Biochemist: The target is an RNA polymerase sigma-70 region 2 domain-containing protein from an unclassified Pedobacter.

Target sequence: MENQSSFVLMYRTYAAPLYGVILKWVTKEDEAKQILEETFVQAWNSRDSLPIHQLKQFSQLHLIAKRLSKRYLVN

Starting nanobody, numbered sequentially along the chain: QVQLQESGGGLVQPGGSLRLSCAASGTIVEDDSLGWYRQAPGKERELVASIWVIGFTLYAESVEGRFTISRDNVKNTLYLQMNSLKPEDTAMYYCRDLDDDSWGQGTQVTVSS

Structural biologist: All structures and binding outcomes here are predictions, with no measurements behind them.

Biochemist: The first trial is W52Y/F56Y/Y59L in the binder's CDR2. W52 rests against target V21, F58 and H62, F56 covers target T13, Y14, P17 and F58, and Y59 grazes target H53 and L55. How does the variant compare with the start?

Structural biologist: It is predicted to outperform it and becomes the template, the best design so far. Y52 keeps target F58 and H62, and Y56 keeps target P17 and F58. Binder D99 trades its salt bridge with target K24 for a hydrogen bond to H62. These contacts don't clearly explain the gain, and no swap can be singled out.

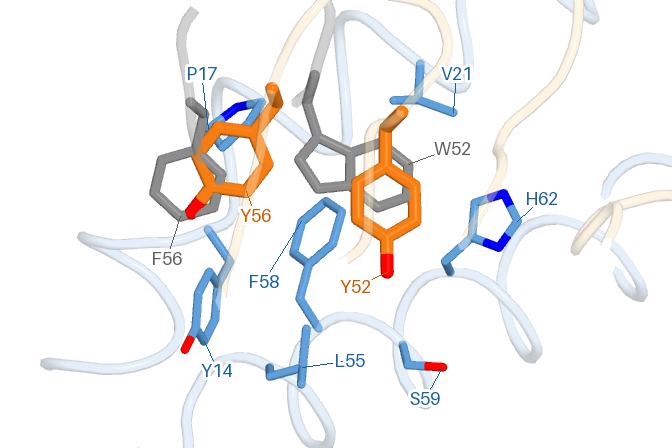
F56Y/W52Y near target V21, F58 and H62, with old side chains gray, new ones orange and target residues blue. The close-ups each come from a single predicted structure, whose polar contacts are dashed; the discussion ignores those that don't recur across predictions.

Biochemist: Y56E/L58T/L59M replaces that tyrosine on target P17 and F58, a leucine on target Q54, L55 and F58, and the peripheral L59. Stronger or weaker?

Structural biologist: Much weaker in the prediction, with no reliable binding pose. Charged and polar side chains probably suit this hydrophobic patch poorly.

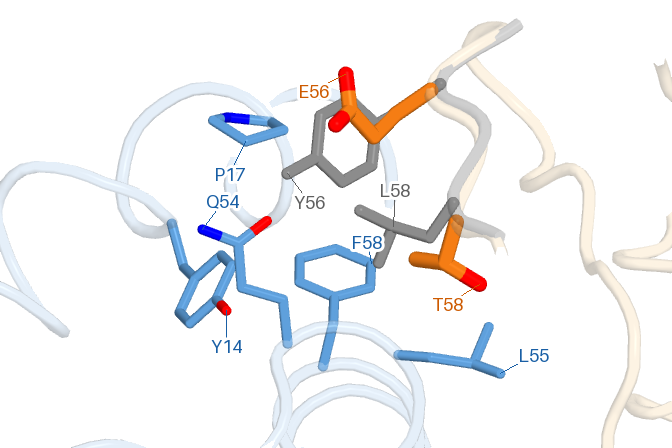
Y56E/L58T overlaid on the template's pose, near target P17, L55 and F58.

Biochemist: In S50V/Y56F/L98D, the serine grazes target L55, the tyrosine covers P17 and F58, and the leucine has a backbone hydrogen bond to target K66. Would dropping this variant mean missing a better binder?

Structural biologist: No, predicted binding declines sharply, and no dependable pose emerges. Another acid in an already acidic CDR3 may contribute.

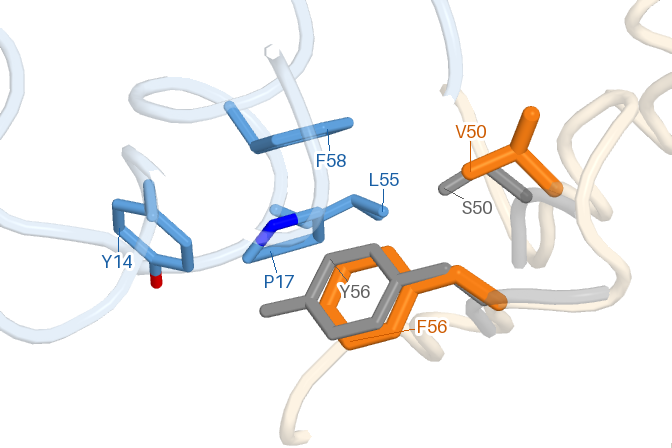
Y56F/S50V near target Y14, P17, L55 and F58.

Biochemist: Y52N alone removes the ring lying against target F58 and H62. Verdict?

Structural biologist: Strongly detrimental, as modelled. The binder finds no convincing position, probably because asparagine is too small and polar to replace aromatic packing.

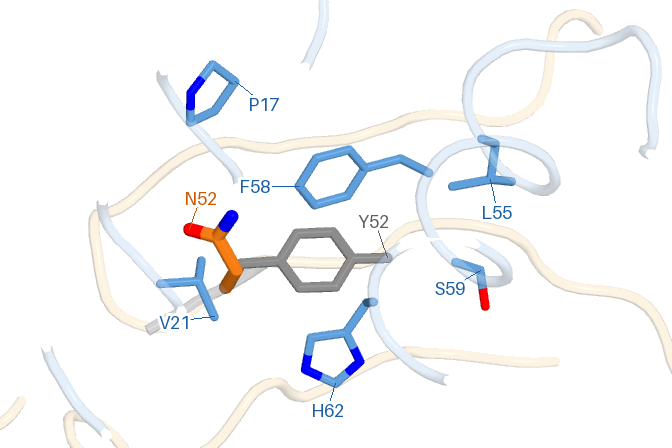
Y52N overlaid on the template's pose, near target V21, F58 and H62.

Biochemist: Y56K/D99E changes the ring on target P17 and F58, plus the aspartate that hydrogen-bonds to target H62 and touches K66. Does affinity improve?

Structural biologist: No, predicted affinity is far poorer, and the pose is uncertain. Lysine may fit the hydrophobic patch badly, though this trial doesn't separate the swaps.

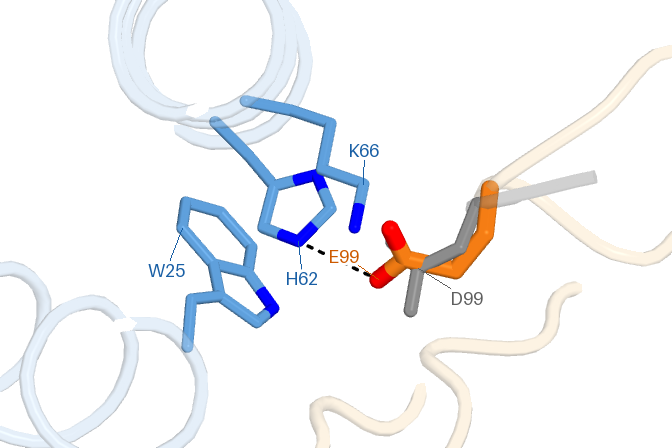
D99E near target W25, H62 and K66.

Biochemist: In S33G/G55D, the CDR1 serine hydrogen-bonds to target H62, while the CDR2 glycine has no lasting contact. Is it worth synthesizing for tighter binding?

Structural biologist: Likely yes. Predicted binding improves, and both swaps enter the template. G33 only brushes target H62, and D55 has no steady partner. However, binder D31 now touches target W25 and makes a backbone hydrogen bond to H62, while binder D32 and D99 form salt bridges with target K66. Glycine may let CDR1 settle differently, but either swap could be responsible.

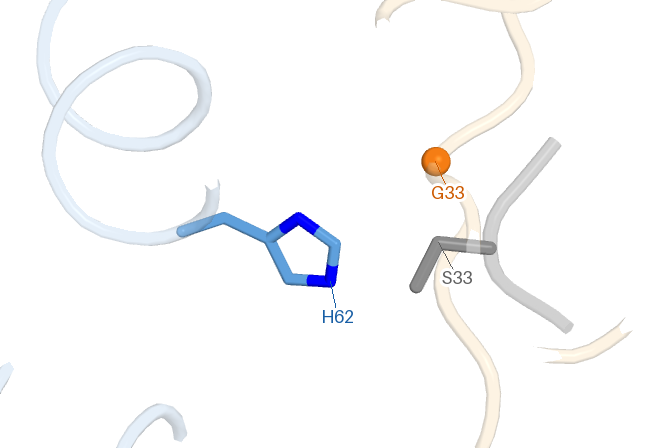
S33G beside target H62.

Biochemist: In S50H/L98V/D99E, the serine and leucine skim target L55 and S59, respectively, and the aspartate touches target L63 and pairs with K66. How does it compare?

Structural biologist: It falls short of the template in the prediction. H50 sits against target L55, while V98 and E99 keep their predecessors' contacts, so the decline has no obvious explanation.

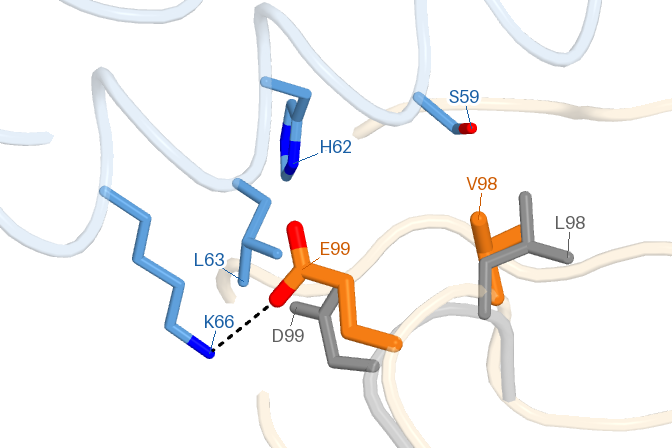
D99E/L98V near target S59, H62, L63 and K66.

Biochemist: Y52K/L58I/L59F alters the ring on target F58 and H62, the leucine on target Y14, L55 and F58, and its neighbour grazing L55. Stronger or weaker?

Structural biologist: Far weaker, as computed, without a trustworthy pose. Losing the ring at binder position 52 is a plausible cause, given Y52N.

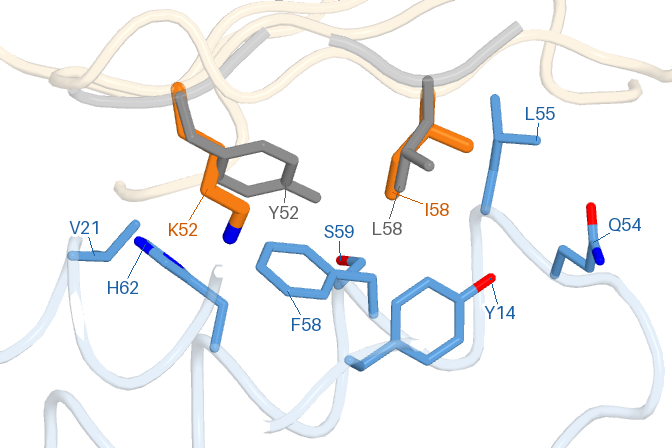
Y52K/L58I overlaid on the template's pose, near target L55, F58 and H62.

Biochemist: L98M/D99L replaces the leucine near target S59 and the acid on target L63 and K66. Would I miss a better binder by dropping it?

Structural biologist: No, expected binding declines. M98 still skims target S59, and L99 touches target K66 but cannot pair with its charge. Binder D32 loses its bridge to that lysine too, so weaker electrostatic attraction may be the cost.

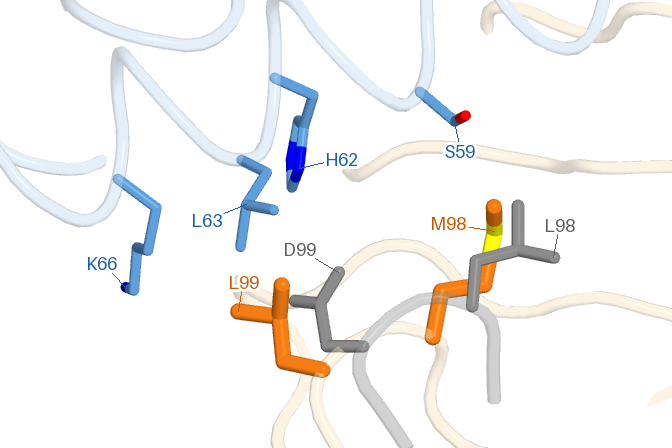
D99L/L98M near target S59, H62, L63 and K66.

Biochemist: G33Y/L58Y/D99L changes the glycine beside target H62, the leucine on target Y14, L55 and F58, and the acid paired with target K66. Verdict?

Structural biologist: Very detrimental in the prediction, with no settled pose. The added rings may crowd the interface just as a charge pair is removed.

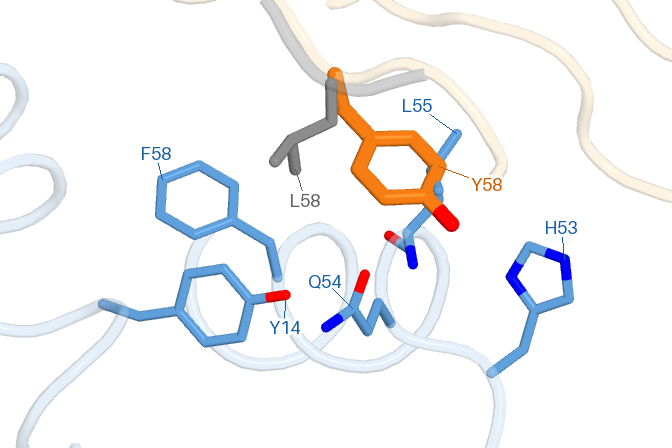
L58Y overlaid on the template's pose, near target Y14, L55 and F58.

Biochemist: L98I alone changes the leucine that skims target S59. Does it give better affinity?

Structural biologist: No, predicted affinity is about equal, so the template keeps leucine. I98 nestles against target S59 and L63, and hydrogen bonds to target H62 rearrange. Extra packing here apparently brings little net benefit.

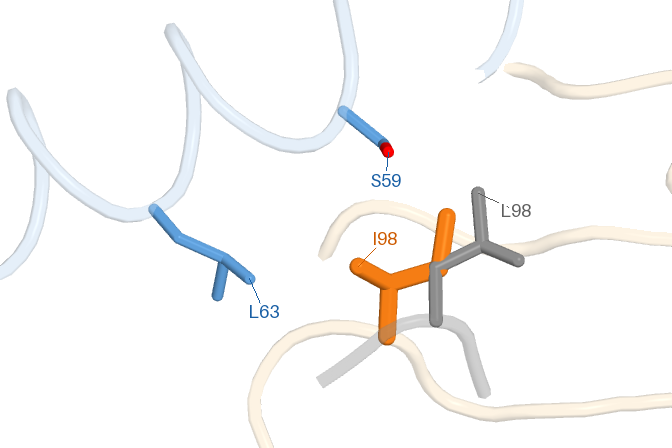
L98I near target S59 and L63.

Biochemist: Y56L/L58F exchanges the ring on target P17 and F58 and the leucine on target Y14, L55 and F58. Worth synthesizing?

Structural biologist: No, it is expected to bind worse. L56 loses target P17, although the new phenylalanine adds target Q54. CDR1 also loses contacts with target W25, H62 and K66. Shape seems to matter as well as hydrophobicity.

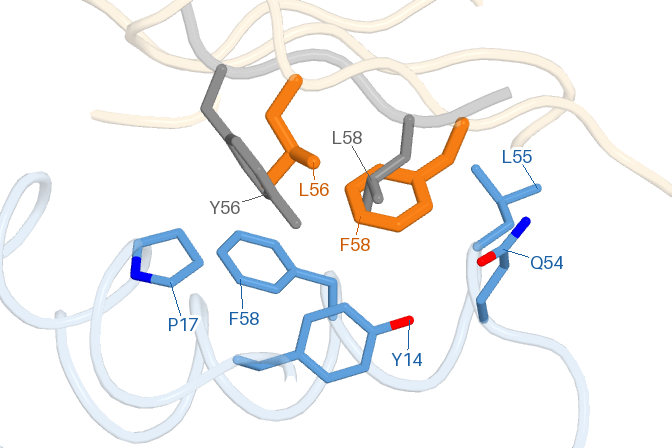
L58F/Y56L near target Y14, P17, Q54, L55 and F58.

Biochemist: D32Y/G33L/D99Y replaces two acids paired with target K66 and the glycine beside target H62. How does it compare?

Structural biologist: It is predicted to fall far short, and its placement is unresolved. Lost salt bridges and added bulk could both contribute.

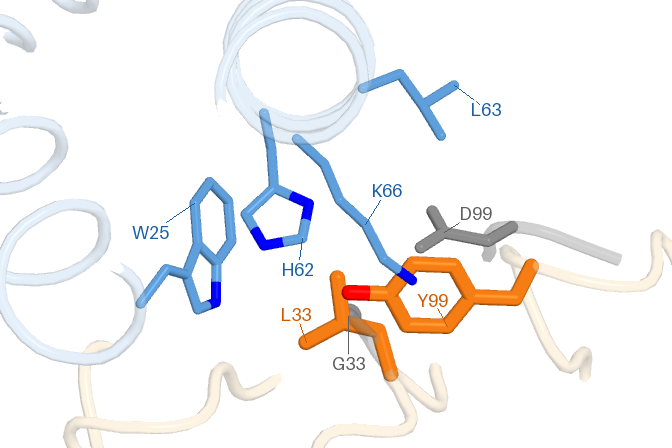
D99Y/G33L overlaid on the template's pose, near target W25, H62 and K66.

Biochemist: Y56T alone takes the ring off target P17 and F58. Stronger or weaker?

Structural biologist: Weaker, as modelled. T56 touches target V21 instead, and binder I54 loses target G20, V21 and K24. Binder D55 gains a salt bridge with target K24, apparently too little to offset the lost packing.

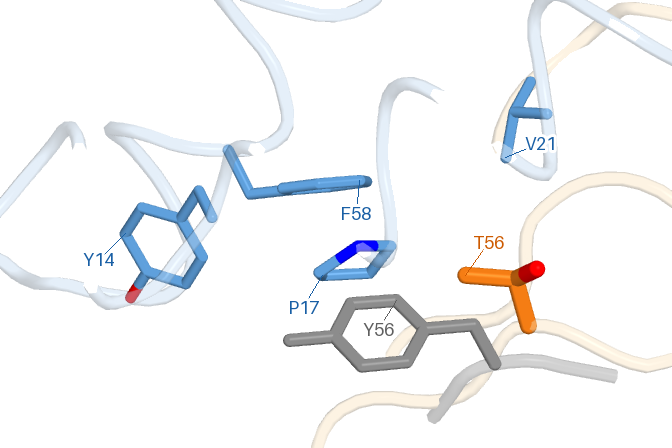
Y56T near target Y14, P17, V21 and F58.

Biochemist: Y52W/V53D changes the tyrosine on target F58 and H62 and the valine on target V21 and K24. Would dropping it cost me a better binder?

Structural biologist: No, computed binding declines steeply. W52 keeps both partners and adds target S59, but D53 loses target V21 and hardly reaches K24. Since tryptophan is accommodated in the starting design, I suspect the charge replacing a hydrophobic contact.

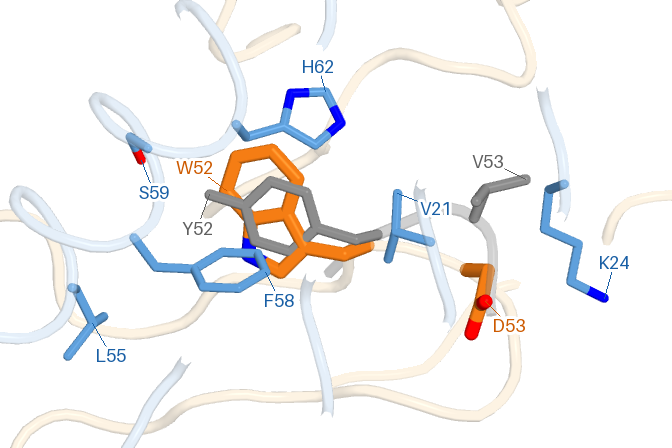
Y52W/V53D near target V21, K24, F58 and H62.

Biochemist: Y52F/Y56F removes the hydroxyls from the two rings contacting target P17, F58 and H62. Verdict?

Structural biologist: Markedly detrimental, by prediction. Both rings keep their partners, and F56 adds target Y14, while binder D99 leaves target L63 and hydrogen-bonds to H62. At least one hydroxyl seems to matter, but the contacts don't show why.

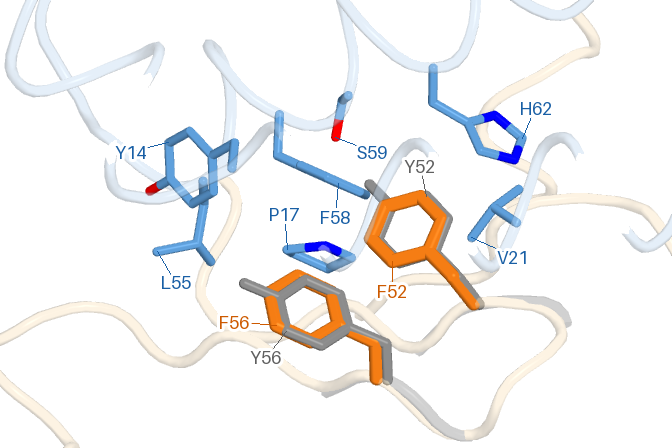
Y52F/Y56F near target Y14, P17, F58 and H62.

Biochemist: I54K replaces the CDR2 isoleucine lying against target G20, V21 and K24. Does it give better affinity?

Structural biologist: Yes, predicted affinity is better, and it becomes the template. K54 has no steady target contact, but the pose shifts. Binder Y52 gains target V21, and binder V53 gains target G20. Binder D31 leaves target W25 and H62 for a salt bridge with K24, while binder D32 loses its bridge to target K66. The benefit probably comes indirectly, through this repositioning.

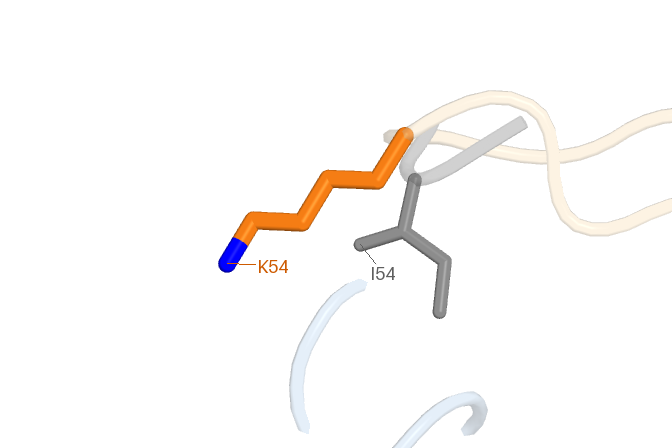
I54K, with the old binder overlaid on the new pose and no target residue close enough to draw.

Biochemist: Which design is best overall?

Structural biologist: The one carrying S33G/W52Y/I54K/G55D/F56Y/Y59L. It is predicted to bind far better than the start, with a confidently modelled interface.

Final sequence: QVQLQESGGGLVQPGGSLRLSCAASGTIVEDDGLGWYRQAPGKERELVASIYVKDYTLLAESVEGRFTISRDNVKNTLYLQMNSLKPEDTAMYYCRDLDDDSWGQGTQVTVSS

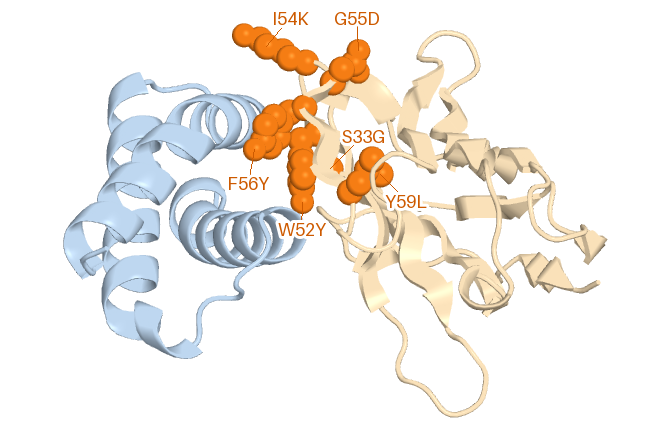
The final complex, with the target pale blue, the binder pale orange and side chains that differ from the start as orange spheres.

Biochemist: What does this target want from a binder?

Structural biologist: The predictions favor an aromatic and hydrophobic CDR2 core: tyrosines at 52 and 56 over target P17, V21, F58 and H62, valine at 53 against target G20, V21 and K24, and leucine at 58 on target Q54, L55 and F58. Binder framework residues L47 and E61 add contacts with target L55 and H53, respectively.

Around that core, they favor acids. Binder D31 pairs with target K24, binder D101 pairs with target K66, and binder D99 hydrogen-bonds to target W25 and H62. Lysine at binder position 54, and glycine at 33 together with aspartate at 55, appear to help indirectly.

They disfavor losing either tyrosine ring or both hydroxyls. Charge at binder position 53, bulk at 33, and replacements for L58 or D99 also look best avoided, although that evidence comes only from combined swaps.